The binder covers a largely helical, hydrophobic face of a WXG100 family type VII secretion target from Clostridia, a surface set with aromatic side chains and bordered by lysines. The design is an 83-residue minibinder that lays two helices against this face. All structures and binding outcomes described here are computational estimates, and none has been measured.

Target sequence: MAKFQVTASELKAAITDLQDKNRTFKNKVSELEQAQQALRAKWKGDANEAFNTAFQQDKDKWTTFSNLIDQYIQALQTIVQTYERAEDTNTSTARTRSY

Starting binder: SSSKKKMKRAKLLIKVLIVVTDKMTKLIDSGVSKGVAKLFNALKVIEKYFKKAADDDDDDDDDDEEEEELQAMLEELEEEEEE

Co-folded model of the target and the binder:
């Protein structure tokens, strides 16, 4: 018996947790961008332009990170779907469930 | 058998990605940029697992080493949170 076998359902739950974490990260980036835009409306001159340039460089890094996580999520979903189909084919006998 | 190994590796990959994403979220709160490169390096290490999943070539010796590498990376990332 297996102590605790990794199943398609458990991987789906873990992928959902990862999606939520990436959504939280994206929301944080959006909050920072909104705050930066409000500051730009009130602050003019060369210092404002330097601040905006630095912020855009950071936003590019954060966006690249989030896109990589989304790509890995898609790959993980494909792996789980493949395993889920194999799992369904093998368990179509009359089994009772446990618990 | 082969599916069980792949599911175990997928779980390790998801754990690493969750920790990396949480750490990145904390870094943008603090404004520290040098930790960003370290987290991108962690993503680069796990990229090979996704490339290998697309290939049909499956070598058991490599699989065991990859699981050990992923577990060690996860432990290292978790230790940094304690500092």
């Amino acid at each position: 018996m297996a102590k605790f076998q990794v199943t398609a359902s458990e991987l789906k739950a873990a992928i959902t947790d990862l999606q939520d974490k990436n959504r939280t990260f994206k929301n944080k980036v959006s909050e920072l961008e909104q705050a930066q835009q409000a500051l730009r409306a009130k602050w003019k001159g060369d210092a404002n332009e330097a601040f905006n340039t630095a912020f855009q460089q950071d936003k590019d890094k954060w966006t690249t990170f989030s896109n990589l996580i989304d790509q890995y999520i898609q790959a993980l979903q494909t792996i789980v779907q493949t395993y889920e189909r194999a799992e369904d084919t093998n368990t179509s006998t009359a089994r009772t469930r446990s618990y | 058998s082969s599916s069980k190994k792949k599911m175990k590796r997928a779980k390790l990959l998801i754990k690493v990605l969750i920790v990396v994403t949480d750490k990145m979220t904390k870094l943008i709160d603090s404004g520290v940029s040098k930790g960003v490169a370290k987290l991108f390096n962690a993503l680069k290490v796990i990229e090979k697992y996704f490339k290998k999943a697309a290939d049909d070539d499956d070598d058991d010796d490599d699989d065991d080493e990859e699981e050990e590498e992923l577990q060690a990376m996860l432990e290292e990332l978790e230790e940094e949170e304690e500092e």

Each mutant is made from, and compared with, the current lead, which is initially the starting binder. Replacements always refer to binder positions.

## Mutant 1: position 22

The replacement is D to P at position 22, in the first helix, where the aspartate forms a salt bridge with target K21. The mutant is predicted to hold the target more loosely than the current lead and is set aside. No reliable bound structure emerges. Proline removes the charge and lacks the backbone NH that a helix needs, and either could be responsible.

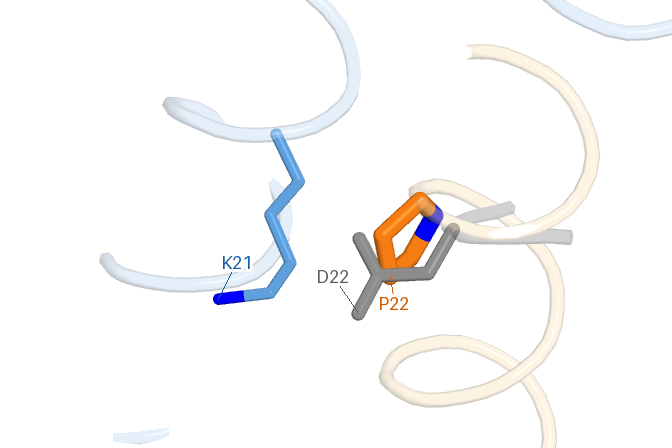
D to P at position 22 beside target K21, with the old side chain gray, the new one orange and target residues blue. Each close-up shows one of several predicted models, with close polar atoms joined by dashes; the text goes by what most predictions agree on, which may be fewer bonds.

## Mutant 2: positions 17 and 24

This mutant combines L to K at position 17 with M to F at position 24. In the first helix, the leucine rests against target L18 and Y72, and the methionine against target F25 and F65. The computed effect on binding is unfavorable, and the lead is unchanged. The binder cannot be placed with confidence. A charge among nonpolar neighbors is a plausible cause, as is a rigid ring replacing a flexible chain.

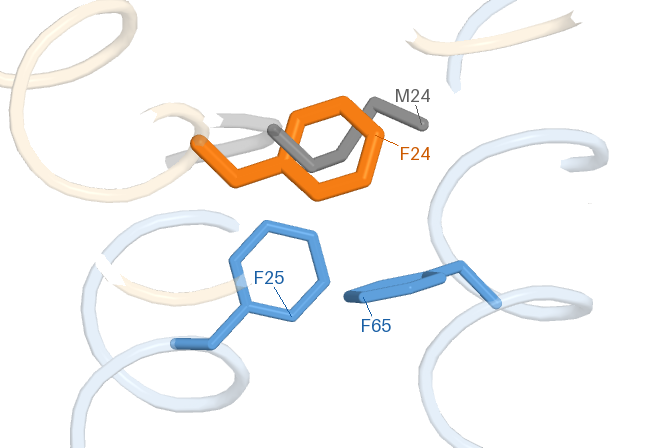
M to F at position 24, with target F25 and F65.

## Mutant 3: position 17

Here L to P at position 17 alone alters the side chain touching target L18 and Y72. In silico, this is a downgrade, and it is not kept. The binding arrangement is again uncertain. Proline probably distorts the helix while giving up the leucine's hydrophobic reach.

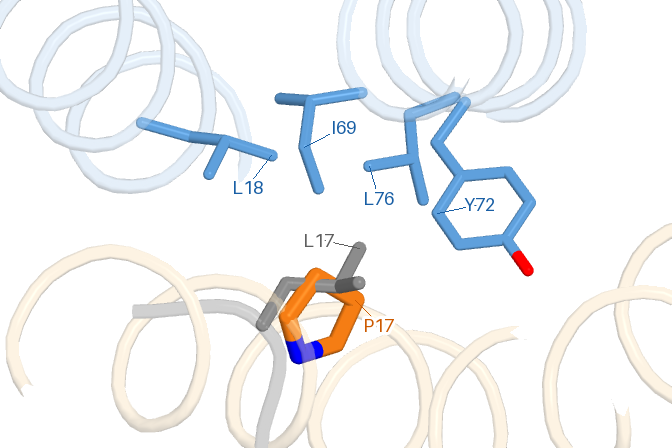
L to P at position 17, with target L18, I69, Y72 and L76.

## Mutant 4: position 36

The replacement V to Y at position 36 falls in the second helix, where valine makes no consistent contact with the target. The mutant is predicted to bind better and becomes the current lead. The tyrosine lies against target W62 and hydrogen-bonds to it. Its longer side chain evidently spans a gap that valine cannot, offering the tryptophan both an aromatic surface and a polar partner.

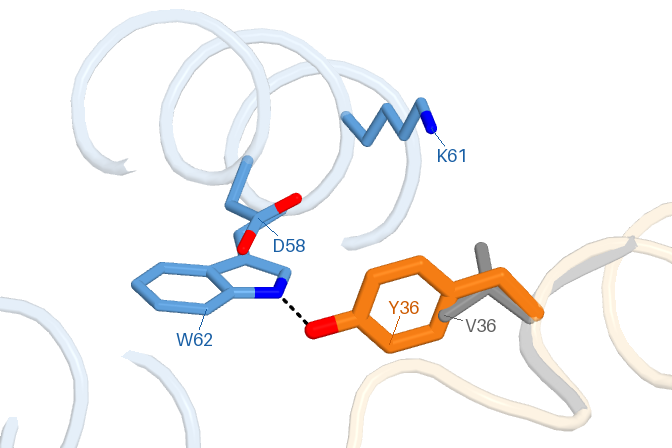
V to Y at position 36, with target D58, K61 and W62.

## Mutant 5: position 18

With I to L at position 18, an isomer replaces the first-helix residue that touches target D17, L18 and K21. According to the prediction, the binder is no better or worse at holding the target, so isoleucine stays. Leucine meets the same residues, although binder A10 loses contact with target L11. Nonpolar bulk seems to matter more here than the site of branching.

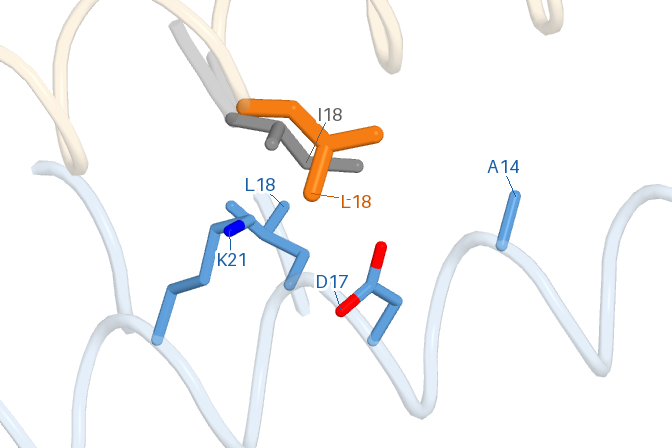
I to L at position 18, with target A14, D17, L18 and K21.

## Mutant 6: positions 10 and 43

A to V at position 10 accompanies L to Y at position 43. The alanine, in the first helix, touches target L11. The leucine, in the second, contacts target F65, L68 and Y72, with a backbone hydrogen bond to the last. With both installed, the binder is expected to be inferior, and neither is retained. No dependable complex is obtained. Both side chains grow at sites already in contact, so crowding at either is possible.

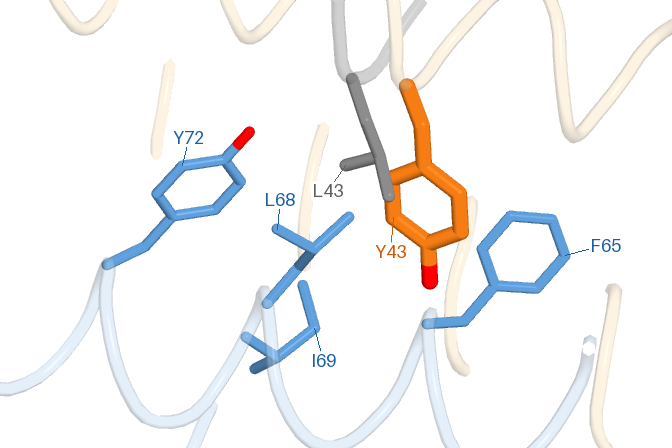
L to Y at position 43, with target F65, L68, I69 and Y72.

## Mutant 7: positions 20 and 47

The replacements are V to S at position 20, where the first helix meets target F65, and E to V at position 47, where the second grazes target Y72. The modelled binder holds the target far more loosely than the current lead and is dropped. Its placement is unresolved. Serine may leave F65 without a nonpolar partner, and valine is less suited to a helix than glutamate, but the effects cannot be separated.

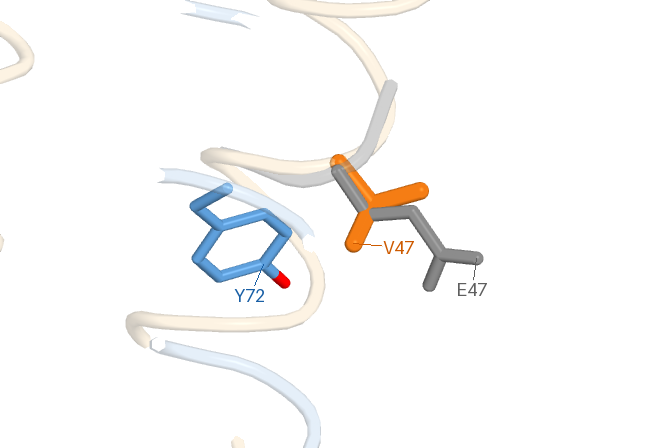
E to V at position 47, with target Y72.

## Mutant 8: positions 8 and 47

This mutant pairs K to R at position 8 with E to K at position 47. The original residues only brush target V6 and Y72, respectively. The predicted effect is favorable for binding, and both replacements enter the lead. The arginine remains marginal to V6, whereas the new lysine settles against Y72. Its long aliphatic stem and positive tip suit an aromatic ring, which could explain the gain, though neither replacement is tested alone.

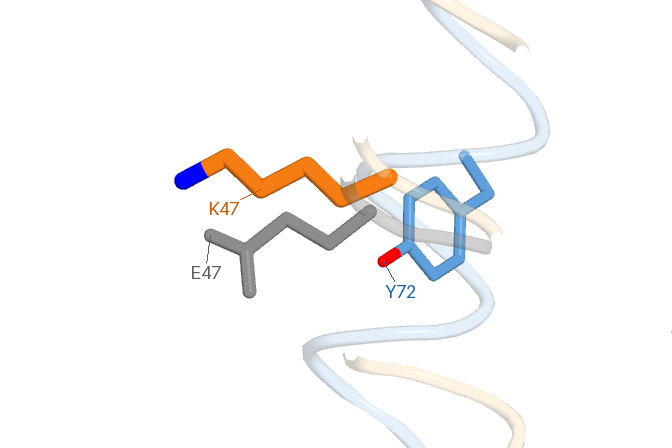
E to K at position 47, with target Y72.

## Mutant 9: positions 6 and 18

K to I at position 6 is combined with I to Q at position 18, both in the first helix. The lysine touches target Y83, and the isoleucine target D17, L18 and K21. Computation marks the pair as a downgrade, leaving the lead in place. The binder adopts a different pose, in which I6 contacts target I79 and makes a backbone hydrogen bond to Y72, while Q18 retains only target K21. Moving hydrophobic surface along the helix may encourage this less favorable arrangement.

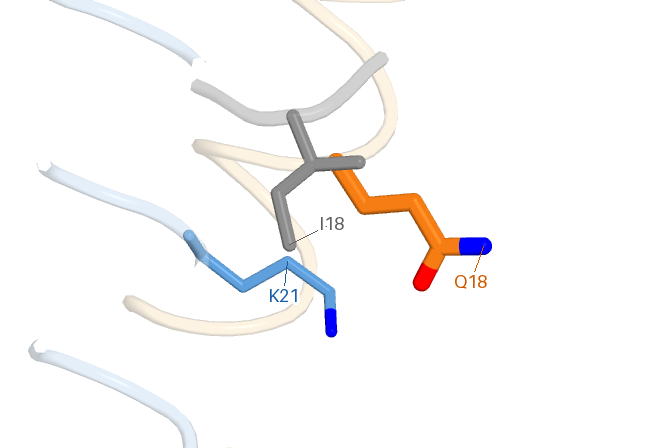
I to Q at position 18, with target K21 and the old binder laid onto the new pose.

## Mutant 10: positions 28 and 47

The replacements are I to F at position 28 and K to M at position 47. The isoleucine, late in the first helix, nestles among target F25, K28, V29, L32 and W62, and the lysine lies on target Y72. The mutant is predicted to bind worse and is not carried forward. Both new residues keep these partners, while binder M7 loses target E87. The contacts do little to explain the result.

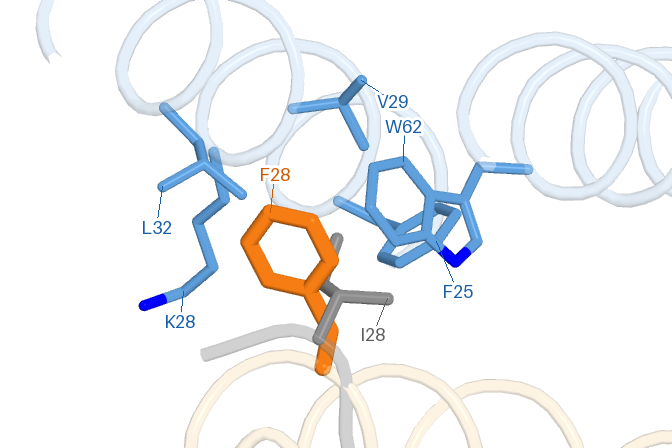
I to F at position 28, with target F25, K28, V29, L32 and W62.

## Mutant 11: positions 17 and 29

L to D at position 17 alters the contact with target L18 and Y72, and D to V at position 29 alters the residue salt-bridged to target K28. By the prediction, the binder becomes far worse at holding the target, and the lead stands. No convincing bound structure is found. The likely costs are a carboxylate in hydrophobic surroundings and a lost ion pair, in unknown proportion.

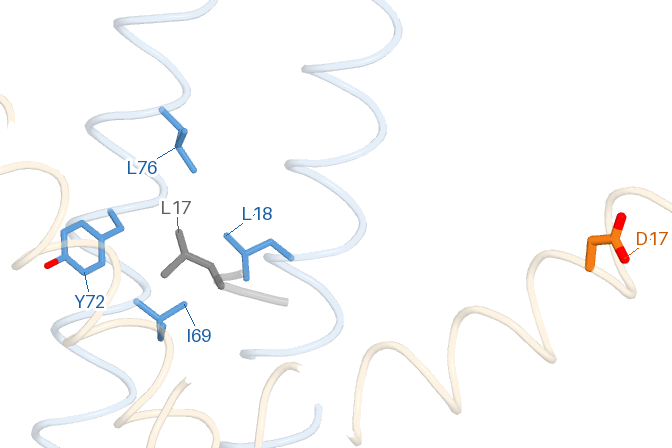
L to D at position 17, laid onto the earlier design's pose, with target L18, I69, Y72 and L76.

## Mutant 12: positions 32 and 50

V to S at position 32 changes a loop residue with no lasting target contact. F to I at position 50 changes a second-helix residue lying against target Y72, A75 and L76. With these installed, the binder is expected to be far superior, and it becomes the current lead. The serine stays clear of the target, and the isoleucine keeps Y72 and L76. Binder A54 gains target I79, while binder L43 loses target I69. A smaller residue at 50 may let the helix settle closer, and serine may suit the loop better; the credit belongs to the pair.

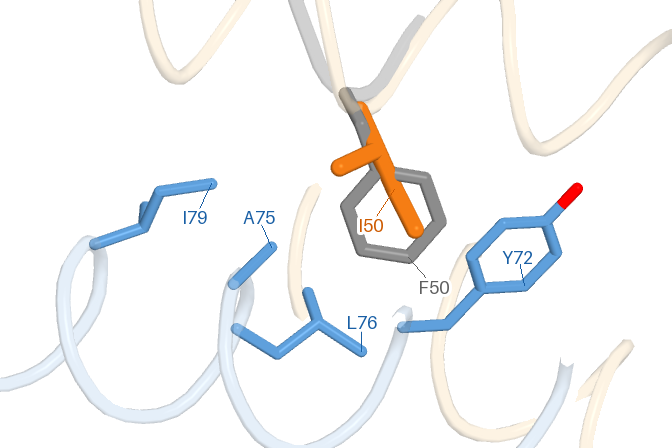
F to I at position 50, with target Y72, A75, L76 and I79.

## Mutant 13: positions 14 and 24

This mutant has I to M at position 14, a first-helix site touching target A14, I15 and L76, and M to I at position 24, which meets target F25 and F65. Its predicted hold on the target is far looser than the lead's, and it is discarded. Both sites keep their partners, M14 adds target L11, and binder F40 gains target K61. However, binder I28 loses target V29, and binder L43 loses target L68 and Y72. Exchanging branched and linear side chains apparently disturbs packing well beyond the altered sites.

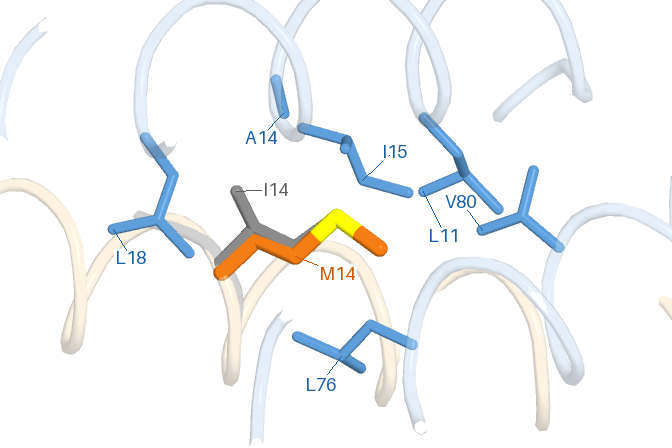
I to M at position 14, with target L11, A14, I15, L18, L76 and V80.

## Mutant 14: positions 6 and 17

K to G at position 6 removes the side chain touching target Y83, and L to R at position 17 replaces the one touching target L18 and Y72. The computed effect is strongly unfavorable, so the lead is retained. The complex cannot be modelled reliably. Glycine may loosen the helix, and arginine probably fits the nonpolar site poorly.

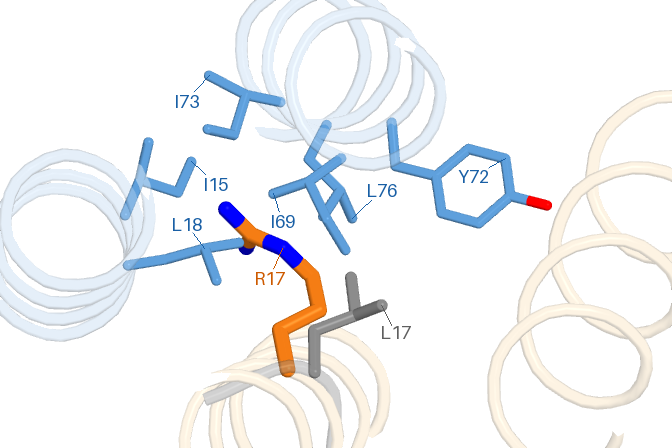
L to R at position 17, laid onto the earlier design's pose, with target I15, L18, I69, Y72, I73 and L76.

## Mutant 15: position 24

M to Y at position 24 changes only the residue against target F25 and F65. The calculation indicates a downgrade, and methionine is kept. Tyrosine preserves these contacts and reaches target W62, but binder Y36 loses its packing and hydrogen bond with that tryptophan, and binder I28 loses target V29. The ring seems to compete with its neighbors for space. A need for methionine's flexibility would also fit the earlier phenylalanine and isoleucine mutants.

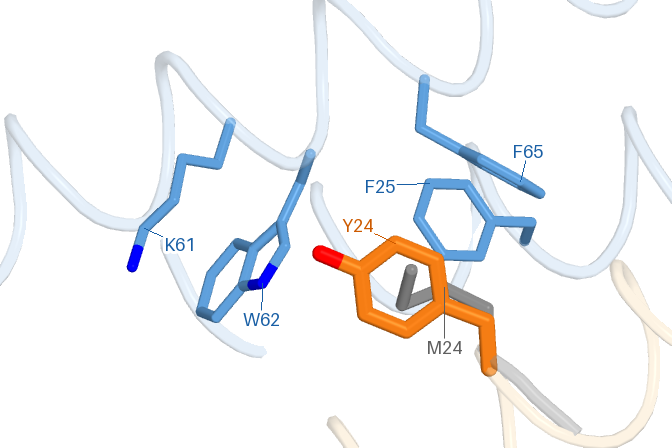
M to Y at position 24, with target F25, K61, W62 and F65.

## Mutant 16: positions 40 and 82

F to M at position 40, where the second helix touches target F65, is paired with E to A at position 82, in the tail and without regular target contact. The mutant is predicted to bind about the same, and the lead is unchanged. Methionine still meets F65, and the alanine remains unengaged. Binder Y36 moves its hydrogen bond from target W62 to the backbone of target K61. Binder D22 and M24 gain packing with target K21 and W62, respectively, while binder T25 loses target F25. These shifts appear to cancel.

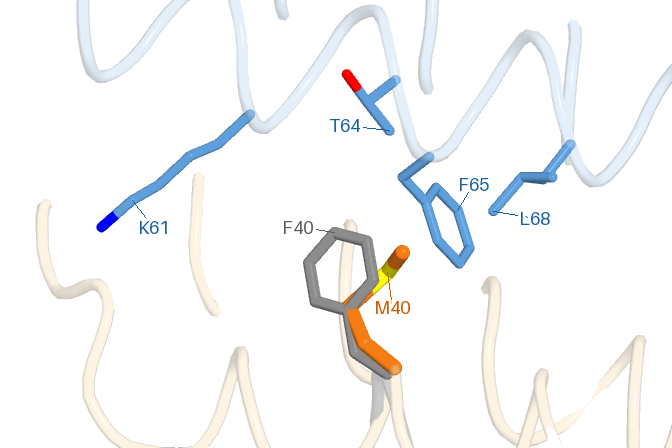
F to M at position 40, with target K61, T64, F65 and L68.

## Mutant 17: positions 17 and 43

The replacements are L to F at position 17 and L to F at position 43. The leucines meet target Y72 from different helices, the former also touching target L18 and the latter target F65 and L68. The prediction makes this binder far worse at holding the target, and it is not adopted. No trustworthy pose results. Since both sites stay hydrophobic, excess size or unsuitable shape at one or both is the likely difficulty.

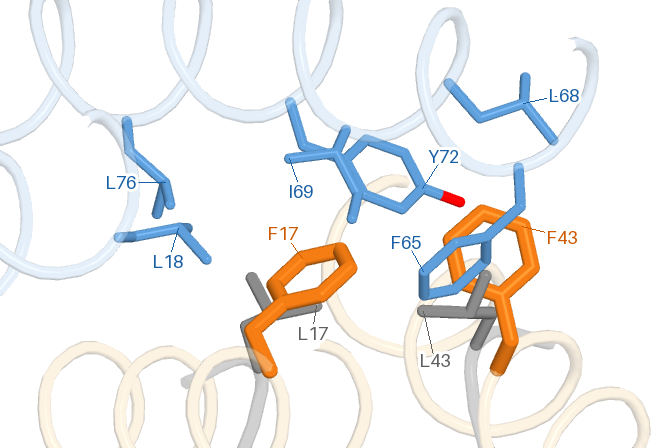
L to F at positions 43 and 17, with target L18, F65, L68, I69, Y72 and L76.

## The final design and the target's preferences

The best design is mutant 12. It carries K to R at position 8, V to S at 32, V to Y at 36, E to K at 47 and F to I at 50. Its modelled interface is confident, and it is predicted to bind far better than the starting binder.

Final binder: SSSKKKMRRAKLLIKVLIVVTDKMTKLIDSGSSKGYAKLFNALKVIKKYIKKAADDDDDDDDDDEEEEELQAMLEELEEEEEE

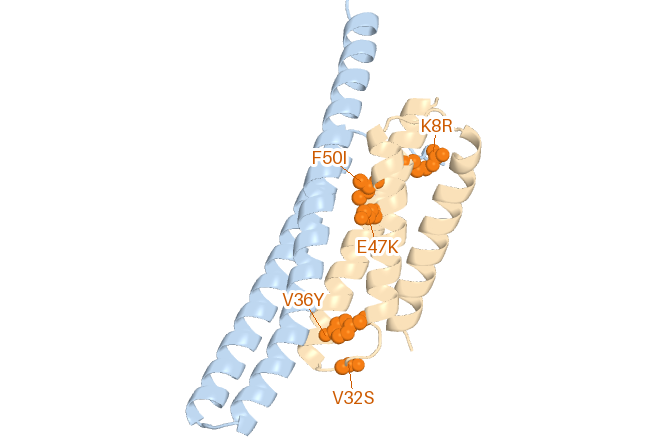
The final complex, with the target pale blue, the binder pale orange and side chains that differ from the start as orange spheres.

The predictions favor a closely fitted, mostly aliphatic core. On the binder's first helix, M7 covers the target's N-terminal segment and Y83, I14 and L17 meet the patch around target L18 and L76, and V20, M24 and I28 cover target F65, F25 and W62. On the second, L43, I46 and I50 surround target Y72. Leucine at 17 and flexible methionine at 24 have the most support, while position 18 accepts isoleucine or leucine, and position 40 appears to accept phenylalanine or methionine.

Around this core, the predictions favor tyrosine at 36 to reach target W62, and the retention of aspartates at 22 and 29 opposite target K21 and K28. Lysine at 47 and the compact isoleucine at 50 are also favored, though only alongside arginine at 8 and serine at 32, respectively. They disfavor proline in the first helix, charge at 17, polar residues at 18 or 20, and aromatic rings at 17, 24, 28 or 43. Apart from the prolines and tyrosine at 24, these cautions rest on paired replacements and are less certain.